A site made largely of loops poses an awkward chemical problem: it mixes exposed backbone, which needs hydrogen-bond partners, with proline rings and charged side chains that favor quite different neighbors. The target here, a ThiS family protein from Pelotomaculum, offered such a surface to a nanobody. All structures and binding outcomes below were computed, and none was measured.

Target sequence: MGSEPASPITVKFKSYVTPSEHVEGFESGKEFPLKLRAAITLEELVQQLFSKNRNHIGFKVVNGKVVKDKVLSDGDLIEIYRLMGGG

Starting nanobody: QVQLVESGGGSVQAGGSLRLSCAASGSIYMIFYMAWFRQAPGKGREGVAVIGGGTVYADAVKGRFTISQDNAKNTLYLQMNSLKPEDTAMYYCAATTSDDPGARWYDPGNWDYWGQGTQVTVSS

A model of the two together, with the target as the first chain:
Amino acid sequence: MGSEPASPITVKFKSYVTPSEHVEGFESGKEFPLKLRAAITLEELVQQLFSKNRNHIGFKVVNGKVVKDKVLSDGDLIEIYRLMGGG
Amino acid sequence: QVQLVESGGGSVQAGGSLRLSCAASGSIYMIFYMAWFRQAPGKGREGVAVIGGGTVYADAVKGRFTISQDNAKNTLYLQMNSLKPEDTAMYYCAATTSDDPGARWYDPGNWDYWGQGTQVTVSS
Repeated sequence: MGSEPASPITVKFKSYVTPSEHVEGFESGKEFPLKLRAAITLEELVQQLFSKNRNHIGFKVVNGKVVKDKVLSDGDLIEIYRLMGGG
Repeated sequence: QVQLVESGGGSVQAGGSLRLSCAASGSIYMIFYMAWFRQAPGKGREGVAVIGGGTVYADAVKGRFTISQDNAKNTLYLQMNSLKPEDTAMYYCAATTSDDPGARWYDPGNWDYWGQGTQVTVSS
């Protein structure tokens, strides 16, 4: 009985890279709740938030583990880190 | 602010196929659900299909239409196969930032953003 779509999720989002999109509640390095559609992946979120500066992202962490991608779940802790700079 | 632009409409004979597209732009990370609606002349706008972590279809199109999305391109699709004259309508892309279109997804009043529509005409 797939009579209704899945409910949105809320993740805990923290990023040291400033999104190129305006994100209500964002402050660099501070965790905040971000409500998202069900079944969104980390890569989709990154593409939507960092559309013009994705190349500033070094690595991504979900629930303490570095990942390439993940289908996000309610309550996931997401941390975005900047590239370790070659200066 | 979310903008939606439909394309892909046209005229086909019964039994034919069309694929509709809806390009989304703006603050799209805020969208929880997207849907297709349609409106035939003299009728109300009715829900066709919704996507958001799963899919739901109106009974009239189940098995013939497929809703999908390409999130890399921020584009919603409606693949329409085995088209019938009854499918003739203006088709609209819709999106909502509300977390509760649930069981009432087919109600146009639950949707915040709409495209301009694209016409589908199916001749017998």

Residues are numbered sequentially along each chain, not by an antibody scheme, and every mutation is in the binder.

## Trial 1: T55Q

T55, in CDR2, only grazed the target's G2. With T55Q in place, the binder was predicted to match the starting design, which was retained. The glutamine found no steady partner, suggesting that this position contributed little.

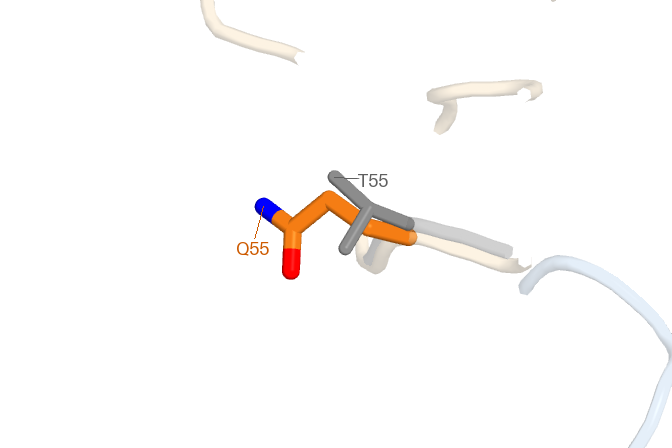
T55Q, with no target residue near enough to draw; close-ups show old side chains in gray, new ones in orange and target residues in blue. The close-ups each come from a single predicted structure, whose polar contacts are dashed; the description keeps to bonds found in a majority of the models.

## Trial 2: I28V

I28, in CDR1, rested against Q48 on a target helix. The I28V mutation left predicted binding essentially level and was not kept. Valine still reached Q48, so isoleucine's extra carbon seemed dispensable.

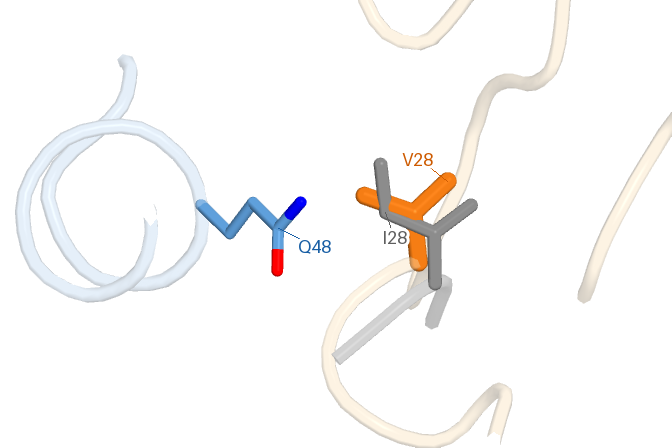
I28V beside the target's Q48.

## Trial 3: F32L

F32, in CDR1, lay against the target's P8, K35, L36 and R37. Against the starting design, the F32L variant won on predicted affinity and became the best design so far. Leucine kept these contacts except R37, while the binder's D100 replaced D99 against P8. A smaller, flexible hydrophobic group may have fitted between the target's loop and strand more comfortably than a rigid ring.

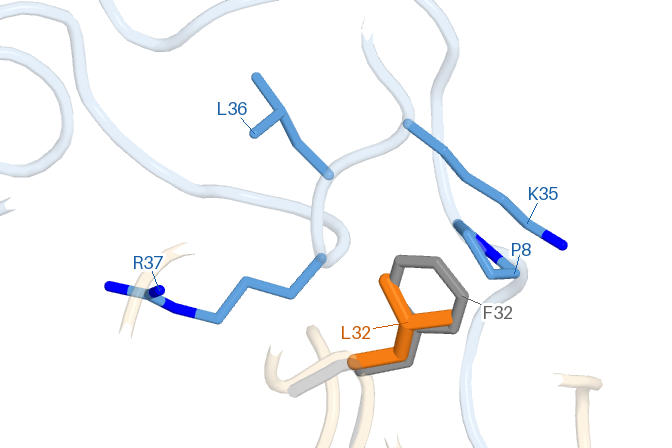
F32L with the target's P8, K35, L36 and R37.

## Trial 4: I28Y/Y33L

In CDR1, I28 touched the target's Q48, while Y33 covered its P5, A6 and P8 and hydrogen-bonded to the A6 backbone. When I28Y/Y33L was modeled, the complex was greatly destabilized, and both mutations were dropped. No reliable pose emerged. Crowding at 28 or loss of the tyrosine at 33 could have been responsible.

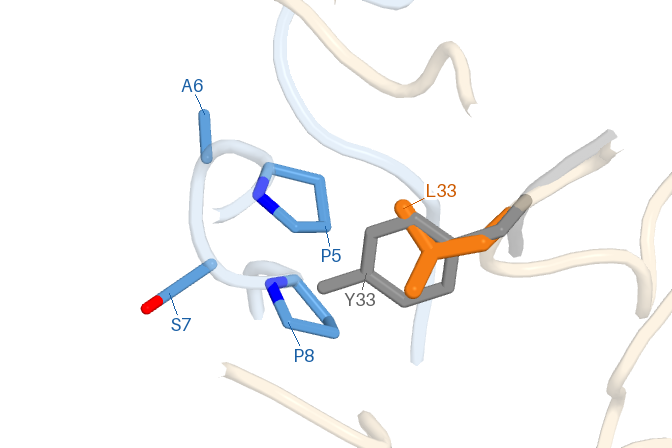
Y33L with the target's P5, A6, S7 and P8.

## Trial 5: I31V

I31, in CDR1, brushed the target's R37. With I31V in place, the binder was predicted to outbind the best design so far, and the mutation was kept. Valine also only brushed R37, but the binder's A72 gained a backbone hydrogen bond to target Q47. Binder D99 displaced D100 at target P8, and binder Y33 stopped packing against target A6. The smaller side chain may have let the binder settle differently.

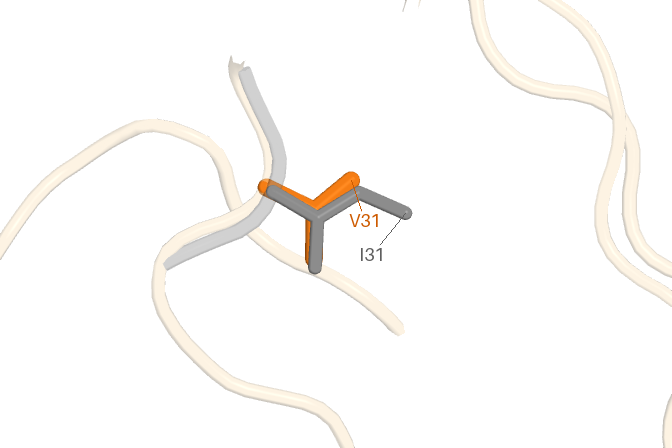
I31V, with no target residue near enough to draw.

## Trial 6: G102N

G102, in CDR3, made glancing contact with the target's E4 and P5. G102N pushed predicted binding upward and was carried forward. Asparagine had no steady target contact, although the binder's D99 now packed against target K35. Replacing glycine may have restricted the loop's shape, but the contacts alone did not explain the gain.

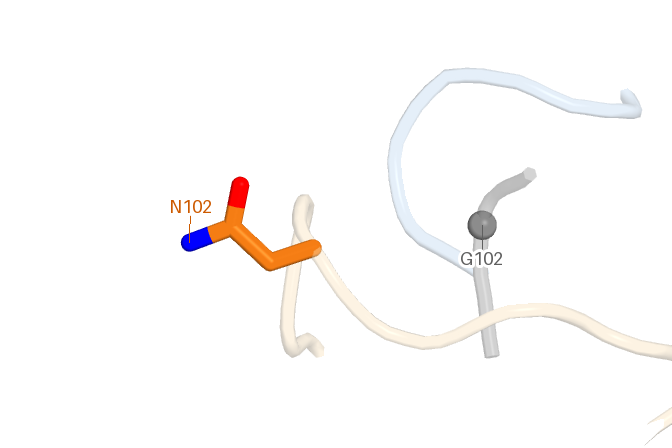
G102N, with the old binder laid onto the new pose and no target residue near enough to draw.

## Trial 7: L32H

L32 nestled against the target's P8, K35 and L36. Against the best design so far, the L32H variant lost heavily on predicted affinity and was discarded. The model could not place it with confidence. A polar ring probably suited this patch of proline, leucine and lysine carbons poorly.

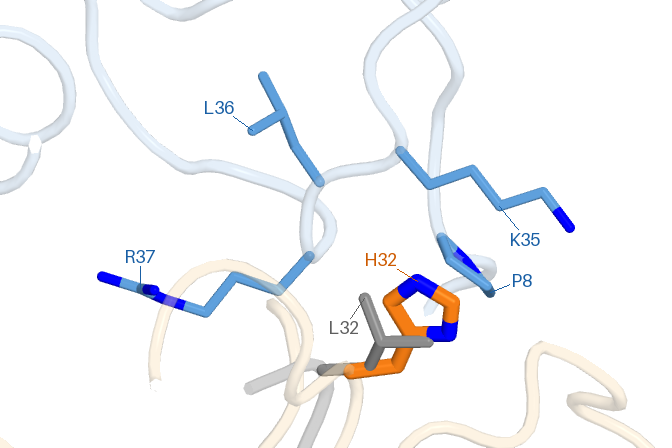
L32H with the target's P8, K35, L36 and R37.

## Trial 8: G52E

G52, in CDR2, shared a backbone-to-backbone hydrogen bond with the target's A6. When G52E was modeled, the complex was destabilized, so glycine stayed. Glutamate packed against target R37 and formed a salt bridge with it, but the A6 bond disappeared. An exposed ion pair may not have repaid the cost of fitting a side chain here.

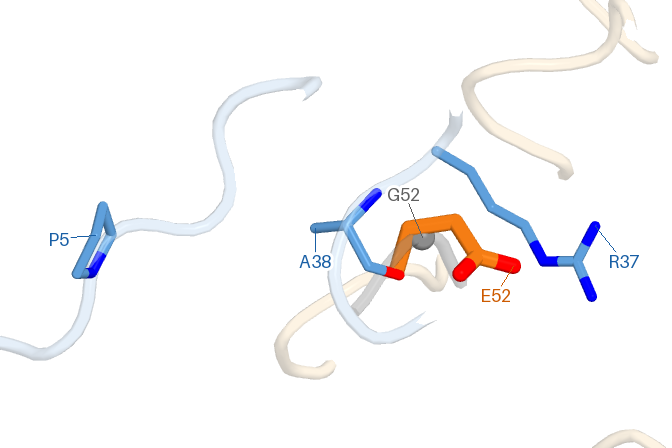
G52E with the target's P5, R37 and A38.

## Trial 9: D99Y/A103G

In CDR3, D99 packed against the target's P8 and K35 and formed a salt bridge with the latter, while A103 had no steady partner. With D99Y/A103G in place, the binder was predicted to outbind the best design so far, and both mutations were adopted.

Y99 packed against target S7 and P8 and hydrogen-bonded to S7, while G103 skimmed target E4. The binder's W105 gained packing on target E4 and a hydrogen bond to the S3 backbone. Binder Y33 regained its packing on target A6, though G52 lost its bond there. Tyrosine's ring plausibly suited the proline, and glycine may have helped W105 approach, but neither mutation was tested alone.

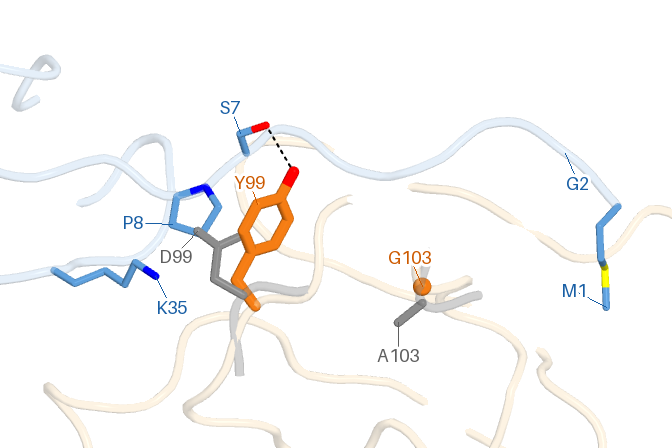
D99Y/A103G with the target's M1, G2, S7, P8 and K35.

## Trial 10: V31I/V56T

V31 lightly touched the target's R37, and V56, in CDR2, lay along its S3, E4 and P5. V31I/V56T pushed predicted binding downward and was set aside. I31 still only grazed R37, and T56 barely reached S3 and E4. The binder's G52 recovered its bond to target A6, but W105 lost its hold on target S3 and E4. Either mutation could have contributed, since one undid an earlier gain and the other thinned the packing.

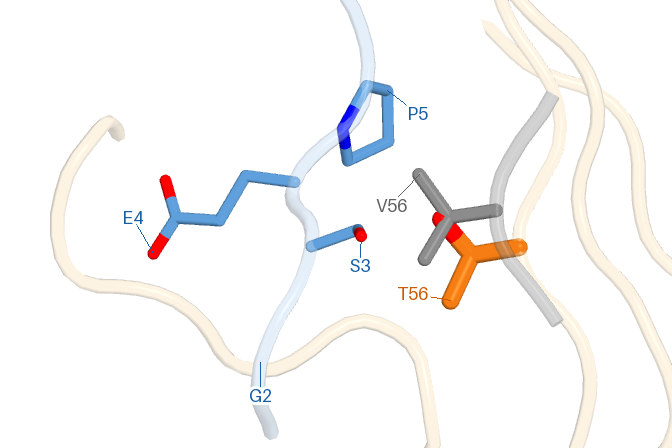
V56T with the target's G2, S3, E4 and P5.

## Trial 11: Y33L

Y33 spanned the target's P5, A6 and P8 and hydrogen-bonded to the A6 backbone. Against the best design so far, the Y33L variant lost on predicted affinity and was rejected. Leucine reached only P5, and a new bond from binder Y29 to the target's E24 backbone did not compensate. Tyrosine's broad ring and hydroxyl probably both mattered. The steeper fall in trial 4 hinted that I28Y had also hurt, although the backgrounds differed.

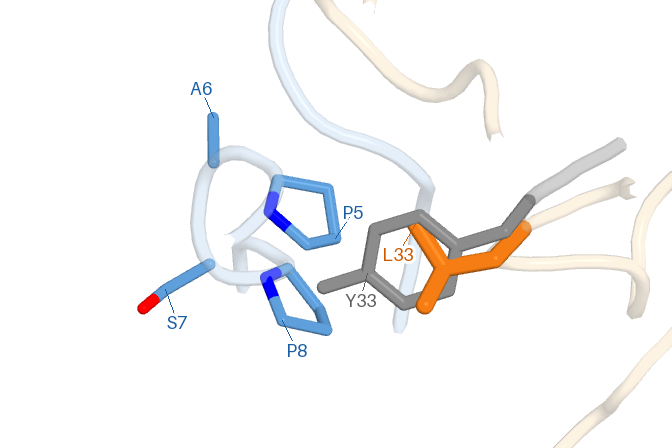
Y33L with the target's P5, A6, S7 and P8.

## Trial 12: L32F

L32 still sat against the target's P8, K35 and L36. When L32F was modeled, the complex was destabilized, and leucine remained. Phenylalanine touched the same residues, so the contacts offered no explanation. Together with trial 3, the result pointed to a preference for leucine's shape.

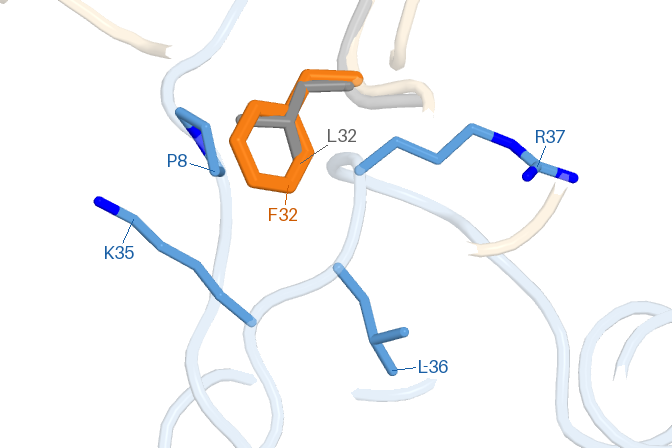
L32F with the target's P8, K35, L36 and R37.

## Trial 13: V56T/D100E

V56 packed along the target's S3, E4 and P5, while D100, in CDR3, had no lasting contact. With V56T/D100E in place, the binder was predicted to underperform the best design so far, and neither mutation was kept. T56 hydrogen-bonded to the target's S3 backbone, and E100 found no partner. As in trial 10, binder G52 regained its bond to target A6 while W105 let go of target S3 and E4. The repetition cast suspicion on the polar threonine, though V56T was never isolated.

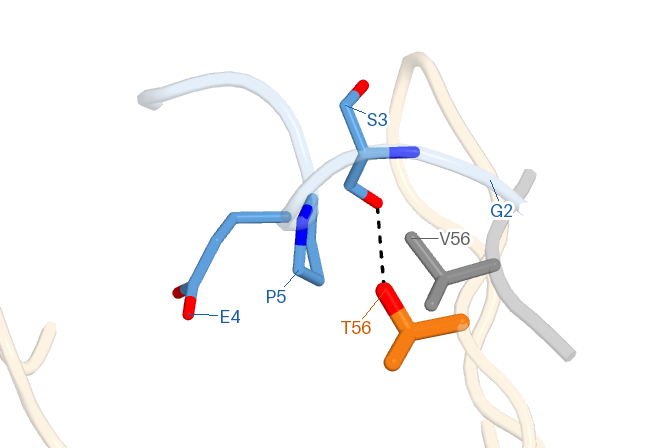
V56T with the target's G2, S3, E4 and P5.

## Trial 14: D112N

D112, in CDR3, had no steady contact with the target. D112N made essentially no difference to predicted binding and was not retained. Asparagine likewise found no partner, so the charge here seemed unimportant.

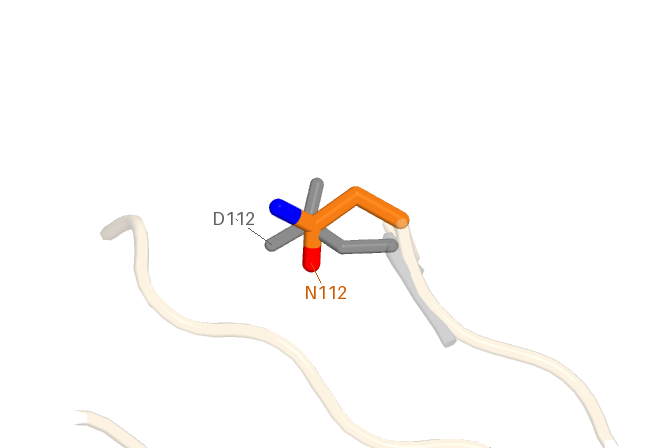
D112N, with no target residue near enough to draw.

## Trial 15: G53D

The backbone of G53, in CDR2, hydrogen-bonded to that of the target's A38. Against the best design so far, the G53D variant lost badly on predicted affinity and was dropped. Aspartate pressed against target A6, A38 and A39, and the backbone bond vanished. A carboxylate among alanines had no opposite charge to offset its loss of water, and it probably also held the backbones apart.

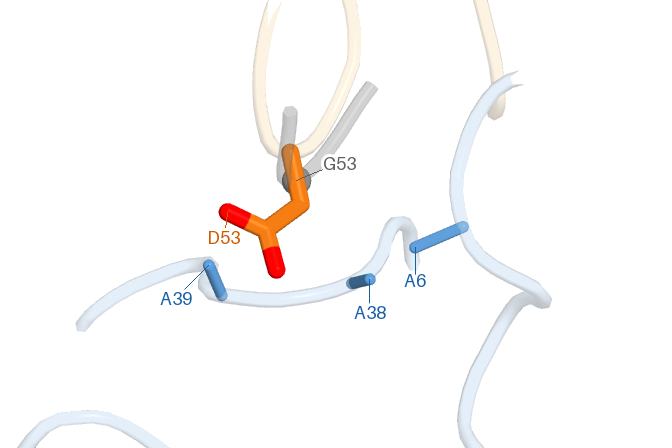
G53D with the target's A6, A38 and A39.

## Trial 16: T96V

T96, in CDR3, did not steadily touch the target. When T96V was modeled, the complex was essentially unaffected, and threonine stayed. Valine, similar in shape, made no steady contact either, which likely explained the tie.

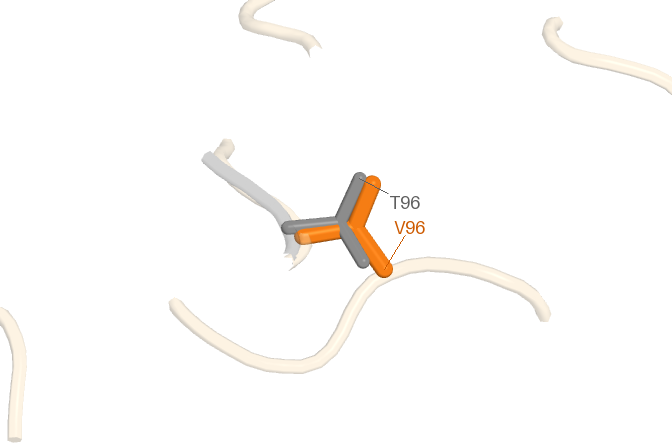
T96V, with no target residue near enough to draw.

## What the target asked of a binder

The best design overall came from trial 9 and carried I31V/F32L/D99Y/G102N/A103G. It was predicted to bind far better than the start, with moderate confidence in its interface.

Final sequence: QVQLVESGGGSVQAGGSLRLSCAASGSIYMVLYMAWFRQAPGKGREGVAVIGGGTVYADAVKGRFTISQDNAKNTLYLQMNSLKPEDTAMYYCAATTSYDPNGRWYDPGNWDYWGQGTQVTVSS

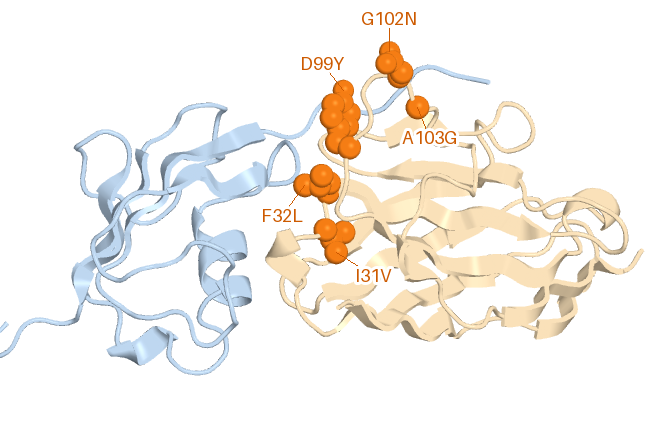
The final complex, with the target in pale blue, the binder in pale orange and side chains that differ from the start as orange spheres.

The predictions favored covering the target's N-terminal loop with tyrosine at binder position 33 and, less certainly, tyrosine at 99 and valine at 56, alongside W105. Rings that could both pack and hydrogen-bond appeared to suit this proline-bearing stretch. Position 32 favored leucine against target P8, K35 and L36, and positions 52 and 53 favored glycine over the acids tried. Binder V31, N102 and G103 accompanied gains with little direct contact.

Isoleucine or valine served at 28. Binder Y29, on the target's hydrophobic V23, L34 and L49, also carried the interface, as did V50 on target P5, framework N71 on target E44 and Y106 on target M1, but these positions were never varied.

The predictions argued against phenylalanine or histidine at 32, leucine at 33, acidic side chains at 52 and especially 53, and probably threonine at 56. Close packing and backbone hydrogen bonds appeared to matter more here than salt bridges.